Q: The target is the YecA family protein from Methylocucumis oryzae, possibly one domain of it.
Target sequence: MDYDELQSLLSDTDLTAAEAHGMAVAMISVKPNLTVETWLAELSDDAQALPTQQEHLTGWFCLIQKQLNSDAFEFNPLLPDDEEELVNRLMALKQWCQGFLYGLGRVYQQPIRTKDAQEILKDMTEFTRLDVNAEEGEEEEQAYAEISEYLRSAVFVLKDELSSNT
Starting binder, a 65-residue minibinder: MADIERFRRRIRDRVKRLILRLLRRLRRDGDPDRWRRLIDNFRSRTYDIYGDDFWEEIWEDFLGR

Predicted starting complex, target first:
């Protein structure tokens, strides 16, 4: 999965690849059989703005869906390459969390019942407020890696708790 | 959010707790292949991030409960 590839497919939108991916992940985690049309509708206010990209975006959605529905634990948040500047990676991490929380709100409108799910969503909300102009260094790189892994484990738990086949 | 170090300690504890929850759920489901895949996947990833002690802590909590 290539961050720049998805980003180029979204060039006619106001969304980043991180936002779009986080949104899809949240929606599929709650509704494993969600149709791609629901996600596509959230990417642009004008449904005709993406006609040439639709086949490729459908391929991305299907891949994300396969990763989340499999028993292989293959899912990862889509974030810029590790060689990118930390500022850019932190911005994408914020955007991923923003997209995830937005997508969740679109498909799950019930009270969050468990302590683990409540804490995950509170932490994700805090991540949307990270200062991207933070100092760069080994500690900050380590924190980025830790938060990224936390997002991965959080998705598996939220999917387990909130998933509905109705 | 300037105090990223406080964040890190909380996050480590959260990841450990979430993995324990998944381990206990999959053990209850009785699917040993899926349980093994969870261990293999998460252990390899968290080893590079948190080191050797992290998984010993998980196993102590899982068995000692």
């Amino acid at each position: 999965m290539d961050y720049d590839e998805l980003q180029s497919l979204l060039s006619d939108t106001d969304l980043t690849a991180a936002e779009a991916h986080g949104m899809a992940v949240a929606m599929i985690s709650v509704k494993p059989n969600l149709t791609v049309e629901t996600w596509l509708a959230e990417l642009s206010d004008d449904a005709q703005a993406l006609p040439t990209q639709q086949e490729h975006l459908t391929g991305w959605f299907c891949l994300i869906q396969k990763q989340l529905n499999s028993d292989a634990f293959e899912f990862n948040p889509l974030l810029p390459d590790d060689e990118e500047e930390l500022v850019n990676r932190l911005m994408a991490l914020k955007q991923w969390c923003q997209g995830f929380l937005y997508g969740l709100g679109r498909v799950y409108q019930q009270p969050i019942r468990t302590k683990d799910a409540q804490e995950i969503l509170k932490d994700m909300t805090e991540f949307t407020r990270l200062d991207v102009n933070a100092e760069e260094g080994e500690e900050e790189e380590q924190a980025y890696a830790e938060i990224s892994e936390y997002l991965r484990s959080a998705v598996f738990v939220l999917k387990d708790e909130l998933s509905s086949n109705t | 959010m300037a105090d990223i170090e406080r964040f890190r300690r909380r996050i480590r504890d959260r990841v450990k707790r979430l993995i324990l929850r998944l381990l206990r759920r999959l053990r209850r489901d009785g699917d040993p292949d899926r349980w093994r895949r969870l261990i293999d996947n998460f252990r390899s990833r968290t080893y590079d991030i948190y080191g050797d002690d992290f998984w010993e802590e998980i196993w102590e909590d899982f068995l000692g409960r």
Every statement here about binding rests on a score computed from a modelled interface, and the structures are predictions too, not measurements. The first design combines three swaps: p.Leu26Tyr in helix 1, with p.Phe42Gln and p.Tyr50Asn in helix 2. What happens?

A: This design is predicted to strongly destabilize the complex, so the starting binder remains the best design so far. Tyr26 still rests on the target's Phe73, as Leu26 did. Phe42 lay against the target's Arg152, Ser153 and Phe156, whereas Gln42 keeps only a hydrogen bond to Arg152. Tyr50 touched the target's Glu146, and Asn50 finds no lasting partner. Lost apolar contact may be to blame, but the three swaps can't be separated.

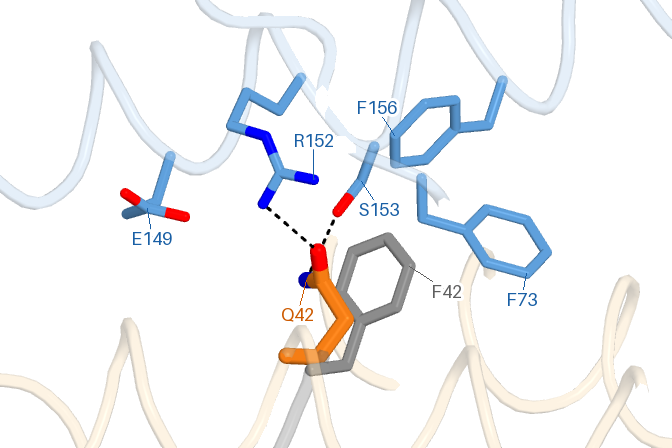
Close-up of p.Phe42Gln, with the old side chain in gray, the new one in orange and target residues including Arg152, Ser153 and Phe156 in blue. The close-ups each come from a single predicted structure, whose polar contacts are dashed; some don't hold up in repeat predictions, and the text doesn't count them.

Q: Next, p.Arg14Val and p.Leu18Arg in helix 1 are joined by p.Arg37Phe in helix 2. What is the prediction?

A: Again the complex is predicted to be strongly destabilized, and the starting binder stands. Arg14 formed salt bridges with the target's Glu119 and Asp123. Leu18 sat among the target's Asp116, Ile120, Tyr150, Ser153, Ala154 and Val157, and Arg37 held the backbone of Asp71. The model doesn't settle on a placement for the new side chains, so their contacts can't be read. Val14 cannot replace a positive charge, which may contribute, but no single swap can be blamed.

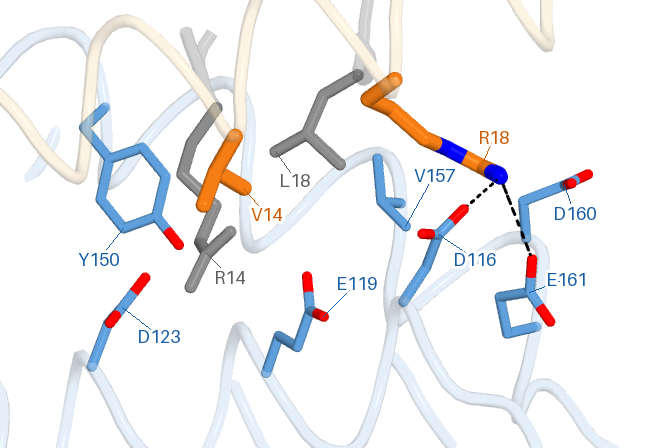
Close-up of p.Leu18Arg and p.Arg14Val near the target's Asp116, Glu119, Asp123, Tyr150 and Val157.

Q: What does p.Asn41Ser, a lone swap in helix 2, do?

A: It leaves the predicted stability of the complex about where it was, and the starting binder stays in place. Asn41 hydrogen-bonds to the backbone of the target's Phe73 and to Arg152, and also touches Phe73. Ser41 keeps all of that, and its own backbone adds a hydrogen bond to Arg152. A small polar side chain seems enough here.

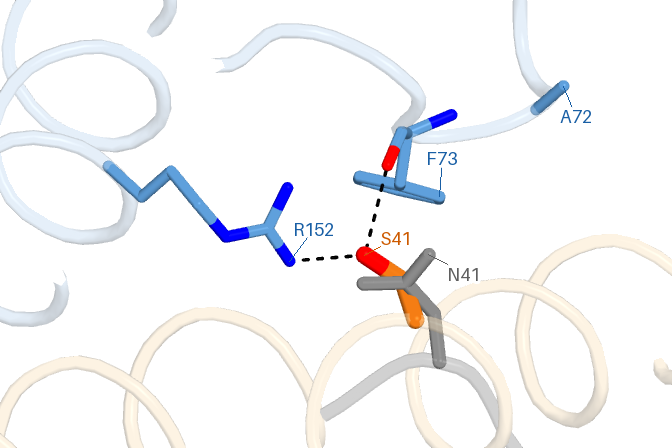
Close-up of p.Asn41Ser beside the target's Ala72, Phe73 and Arg152.

Q: Now p.Arg14Ile and p.Arg17Gln in helix 1 come with p.Asn41Leu in helix 2. How does that design compare?

A: Strong destabilization is predicted, and the best design so far is unchanged. Before the swaps, Arg14 paired with the target's Glu119 and Asp123, Arg17 paired with Asp116 and Glu119, and Asn41 bonded to Phe73's backbone and Arg152. The model offers no reliable placement for the replacements. Removing two positive charges opposite acidic residues is a plausible cause, though Leu41 arrived with them and may share the blame.

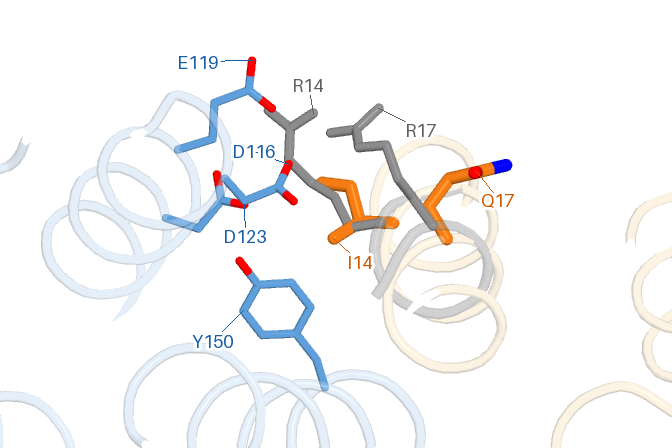
Close-up of p.Arg14Ile and p.Arg17Gln near the target's Asp116, Glu119, Asp123 and Tyr150.

Q: Helix 2 then takes three swaps at once: p.Leu38Met, p.Arg45Ile and p.Tyr50Leu. What follows?

A: The design is predicted to destabilize the complex strongly, so it is set aside. Met38 still touches the target's Phe73, as Leu38 did. Arg45 had a salt bridge with the target's Glu149 and a hydrogen bond to Asn76, despite lying close to the like-charged Arg152. Ile45 only grazes Glu149 and Arg152, and Leu50 loses Tyr50's contact with Glu146. The missing charge at 45 may matter most, but the trial doesn't isolate it.

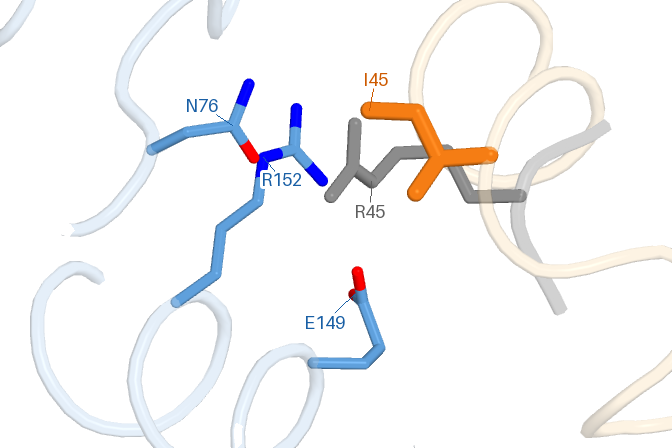
Close-up of p.Arg45Ile with the target's Asn76, Glu149 and Arg152.

Q: What about p.Phe7Asp in helix 1 together with p.Leu38Ile and p.Ile49Leu in helix 2?

A: This combination, too, is predicted to be strongly destabilizing, and the starting binder holds its place. Phe7 was pressed against the target's Glu126, Phe127, Leu130 and Ile147, while Asp7 has no stable contact. Ile38 leaves Phe73 and just brushes Asp71 and Ala72. Leu49 keeps its backbone hydrogen bond to the target's Gln142 and gains contact with Ala145. Putting a negative charge in a partly greasy, partly acidic spot is a likely cost, though position 38 changed as well.

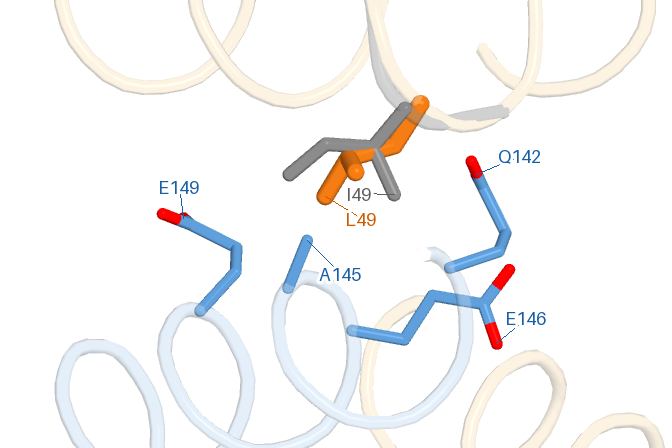
Close-up of p.Ile49Leu with the target's Gln142, Ala145, Glu146 and Glu149.

Q: And p.Phe42Ser in helix 2, made alone?

A: It is predicted to destabilize the complex, plainly but not drastically, and is not kept. Phe42 covers the target's Arg152, Ser153 and Phe156, and Ser42 does little more than brush Arg152. With no other swap involved, the loss belongs to this position, probably because serine is too small and polar to replace the apolar contact.

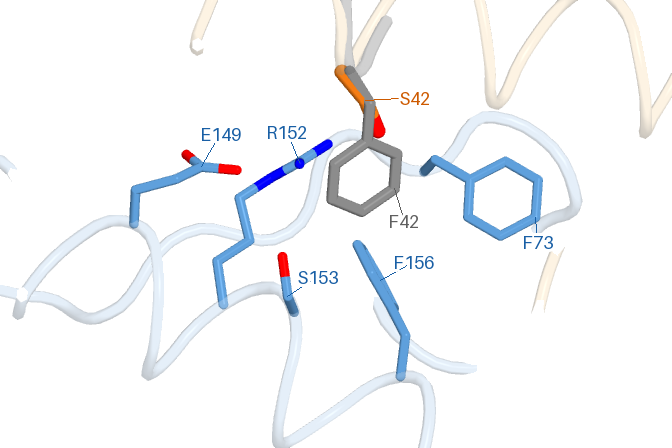
Close-up of p.Phe42Ser with the target's Phe73, Glu149, Arg152, Ser153 and Phe156.

Q: What does p.Ala2Lys, in the loop before helix 1, do by itself?

A: It is predicted to stabilize the complex, and the design carrying Lys2 becomes the best design so far. Yet neither Ala2 nor Lys2 makes a lasting contact with the target. The only change elsewhere is that the binder's Arg14 now also touches the target's Asp123. The contacts don't really explain the gain.

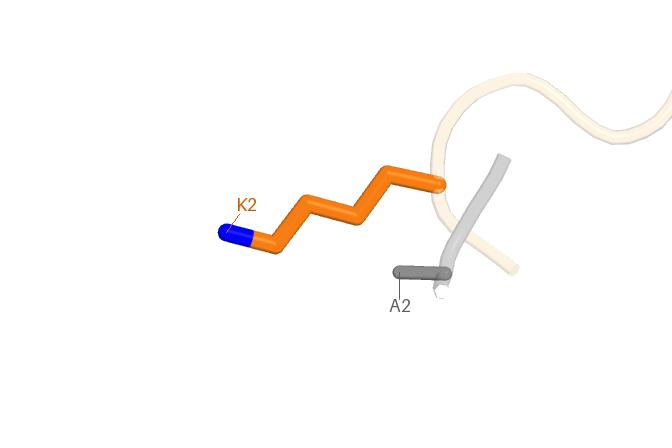
Close-up of p.Ala2Lys, the old binder laid onto the new pose, with no target residue near enough to be drawn.

Q: With Lys2 in place, what comes of p.Glu5Val at the start of helix 1?

A: Predicted stability barely moves, and the Lys2 design stays the best. Glu5 sat near the target's Glu139, like charge facing like. Val5 rests on Glu139 and Glu140 instead, while neighboring Ile4 shifts from Glu139 toward Leu90, Leu130 and Tyr144. Relief from the repulsion may simply be too small to show.

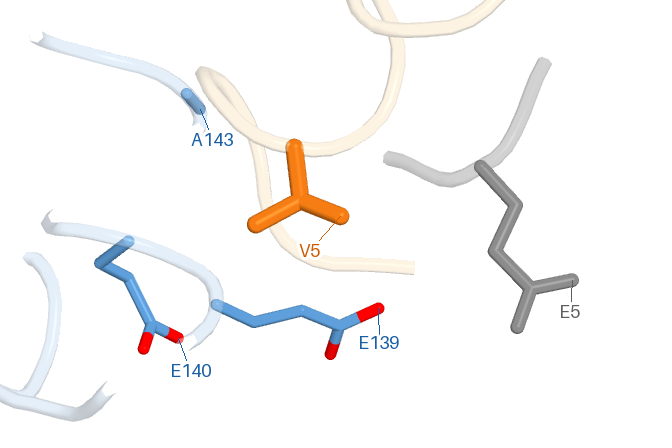
Close-up of p.Glu5Val, the old binder laid onto the new pose, with the target's Glu139, Glu140 and Ala143.

Q: Then p.Arg8Met and p.Arg14Ser in helix 1 are paired with p.Leu38Trp in helix 2. What is the result?

A: The complex is predicted to be strongly destabilized, and Lys2 alone is still carried forward. Arg8 had salt bridges with the target's Glu139 and Glu146. Met8 touches Ala143, Glu146 and Ile147 but has no charge to offer. Ser14 keeps Tyr150 and loses the pairings with Glu119 and Asp123, while Trp38 remains on Phe73. The lost positive charges are the likelier reason, without proof of which one counts.

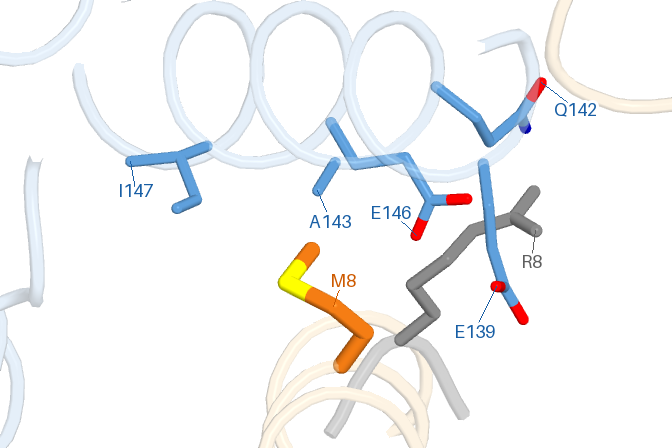
Close-up of p.Arg8Met with the target's Glu139, Gln142, Ala143, Glu146 and Ile147.

Q: How does p.Ile4Met fare alongside p.Glu5Val in helix 1 and p.Ile49Leu in helix 2?

A: This design is predicted to stabilize the complex and becomes the best design so far, now with Lys2, Met4, Val5 and Leu49. Ile4 touched the target's Glu139 and Glu140. Met4 reaches Leu90, Leu130, Glu140, Ala143, Tyr144 and Ile147. Val5 lies on Glu139 and Glu140, and Leu49 adds Ala145 while its backbone still bonds to Gln142. Val5 made little difference alone, so Met4, Leu49 or the combination probably supplies the gain, perhaps through added apolar contact.

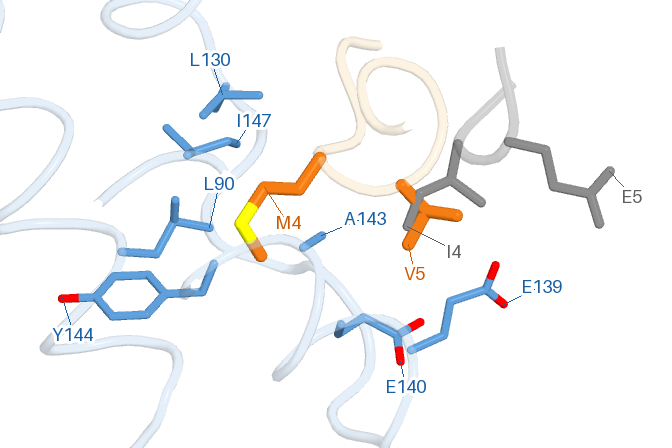
Close-up of p.Ile4Met and p.Glu5Val, the old binder laid onto the new pose, with target residues including Leu90, Leu130, Glu140 and Tyr144.

Q: Starting from there, what do p.Arg8Asp and p.Leu22His in helix 1 and p.Arg34Gln in helix 2 do together?

A: They are predicted to destabilize the complex strongly, so none is kept. Arg8 paired with the target's Glu139 and Glu146, but Asp8 sits close to Glu146 with the same charge. His22 still touches Phe156 and Val157, as Leu22 did. Gln34 gives up Arg34's salt bridge with Asp71 and only skims Asp71 and Phe73. Charge reversal at 8 is a reasonable suspect, in a design where two other positions also changed.

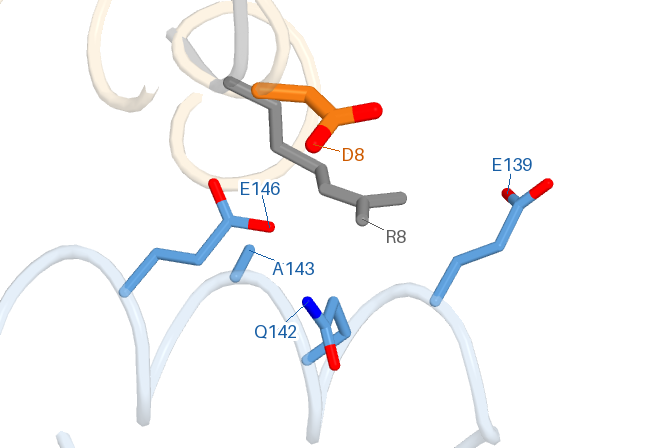
Close-up of p.Arg8Asp with the target's Glu139, Gln142, Ala143 and Glu146.

Q: What does the single swap p.Ile11Glu, midway along helix 1, bring?

A: It is predicted to be strongly destabilizing, and here one residue accounts for it all. Ile11 nestles against the target's Phe127, Glu146, Ile147 and Tyr150. Glu11 keeps only Tyr150 and lies near Asp123, another negative charge. Losing apolar contact and adding repulsion would both fit. The best design so far keeps Ile11.

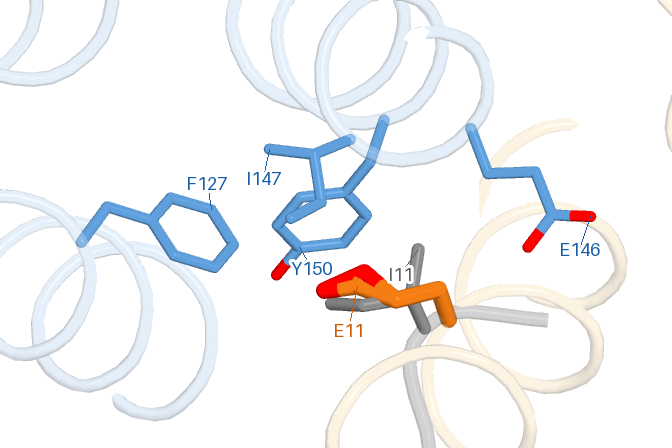
Close-up of p.Ile11Glu with the target's Phe127, Glu146, Ile147 and Tyr150.

Q: And p.Met4Val, alone in helix 1?

A: There is no clear change in predicted stability, and Met4 stays. Val4 touches only Leu130 and Ala143 of the six target residues that Met4 reaches. It is shorter but still apolar, which may be why the smaller footprint is tolerated.

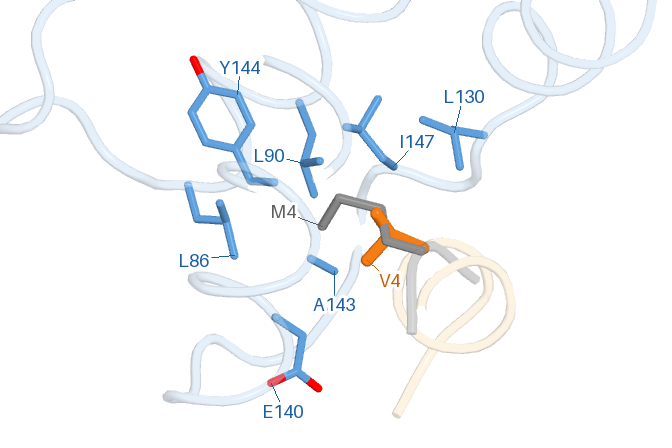
Close-up of p.Met4Val with target residues including Leu90, Leu130, Ala143, Tyr144 and Ile147.

Q: What if p.Lys2Ala in the loop, p.Arg10Gln in helix 1 and p.Phe42Leu in helix 2 are made together?

A: The design is predicted to be about as stable in complex as the best so far, which is retained. Ala2 forms backbone-to-backbone hydrogen bonds with the target's Arg129 and Asp131. Gln10 swaps salt bridges with Asp123 and Glu126 for a hydrogen bond to Asp123. Leu42 lightly meets Glu149, Arg152 and Ser153. Leucine is at least apolar, unlike serine at this position, but gains and losses among the three could be canceling out.

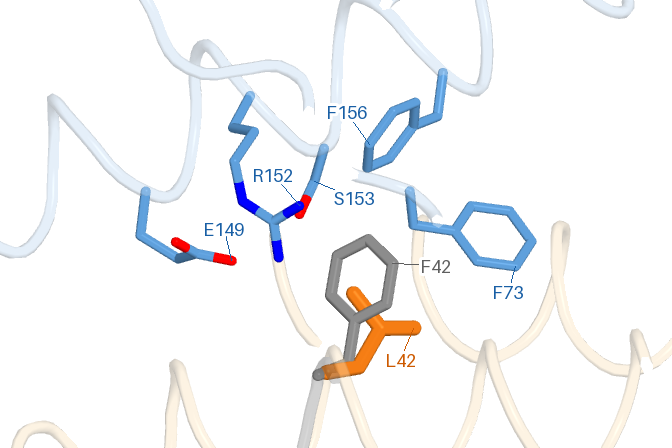
Close-up of p.Phe42Leu with the target's Phe73, Glu149, Arg152, Ser153 and Phe156.

Q: Next come p.Met1Gly and p.Asp3Thr in the opening loop, plus p.Ile11Val in helix 1. What is predicted?

A: Together they are predicted to stabilize the complex, so Gly1, Thr3 and Val11 join Lys2, Met4, Val5 and Leu49 in the best design so far. Met1 touched the target's Asp131, and Gly1 only skirts Arg129 and Asp131. Asp3 grazed Leu130, while Thr3 rests on Ala134. Val11 keeps Glu146, Ile147 and Tyr150 but releases Phe127. Removing Asp3's negative charge near an acidic surface may help, though the trial credits no single swap.

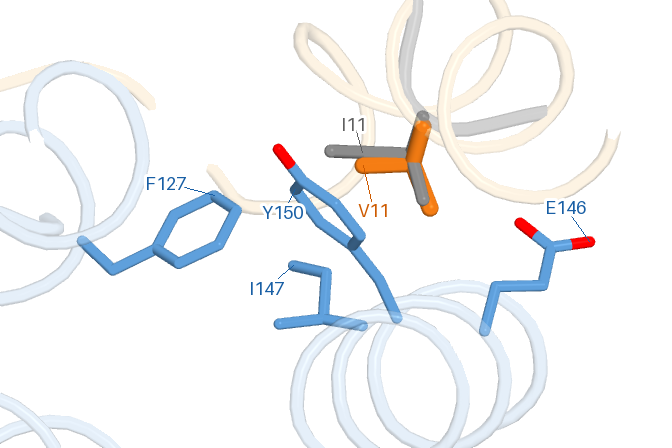
Close-up of p.Ile11Val with the target's Phe127, Glu146, Ile147 and Tyr150.

Q: On that design, what does p.Leu18Asn in helix 1 do?

A: Predicted stability stays about level, and Leu18 is kept. Leu18 touches the target's Asp116, Ile120, Tyr150, Ser153, Ala154 and Val157. Asn18 retains Ser153 and Val157 and adds a hydrogen bond to Ser153, which may offset the apolar contact it gives up.

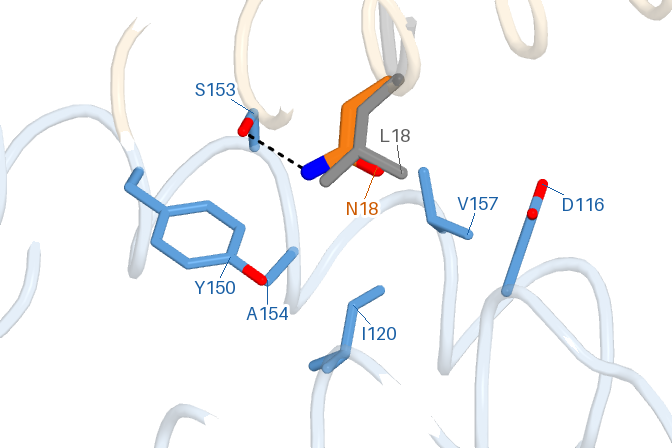
Close-up of p.Leu18Asn with the target's Asp116, Ile120, Tyr150, Ser153, Ala154 and Val157.

Q: And p.Asn41Ser, tried again in this newer background?

A: Once more it is predicted to neither stabilize nor destabilize the complex noticeably, and Asn41 remains. Ser41 repeats the hydrogen bonds to Phe73's backbone and to Arg152, so the two small polar side chains look interchangeable.

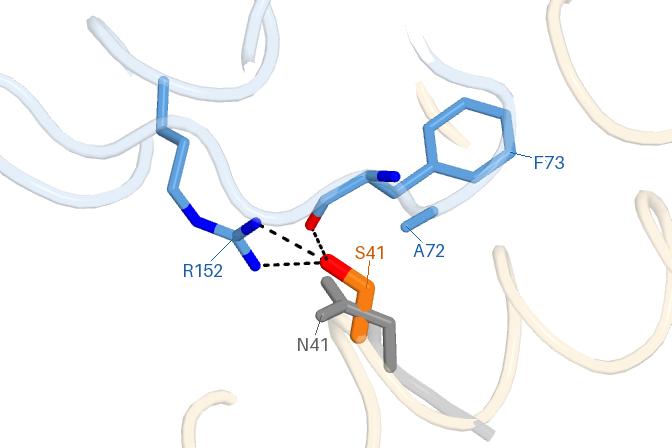
Close-up of p.Asn41Ser, in the later background, with the target's Ala72, Phe73 and Arg152.

Q: Which design ends up best?

A: It is the one with Gly1, Lys2, Thr3, Met4, Val5, Val11 and Leu49, predicted to form a far more stable complex than the starting binder.
Final sequence: GKTMVRFRRRVRDRVKRLILRLLRRLRRDGDPDRWRRLIDNFRSRTYDLYGDDFWEEIWEDFLGR

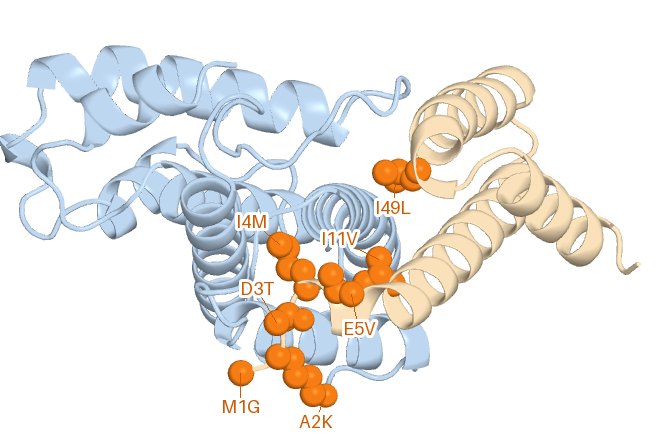
The whole final complex, with the target in pale blue, the binder in pale orange and the side chains that differ from the start as orange spheres.

Q: What, then, does this target want from a binder?

A: The predictions favor a helix 1 that offers two things at once. Its apolar residues, Met4, Phe7, Val11, Val15, Leu18 and Leu22, meet the target's greasy patches, while its arginines at 8, 10, 14, 17, 21 and 25 face acidic residues. Acidic side chains are best avoided on this face: Glu11 is costly by itself, and Asp7 and Asp8 appear only in failing combinations. Arg8, Arg14 and Arg17 look worth keeping, though none was replaced alone. Position 10 may accept a neutral polar residue, position 4 takes Met or Val, and position 18 tolerates Asn.

In helix 2, position 42 favors an apolar side chain, ideally Phe, since Ser alone is worse. Position 41 suits a small polar residue. Arg34 and Arg45 answer Asp71 and Glu149, and Leu38 covers Phe73; their replacements failed only in company, so keeping them is the cautious choice. Lys2 helps for reasons the contacts don't show.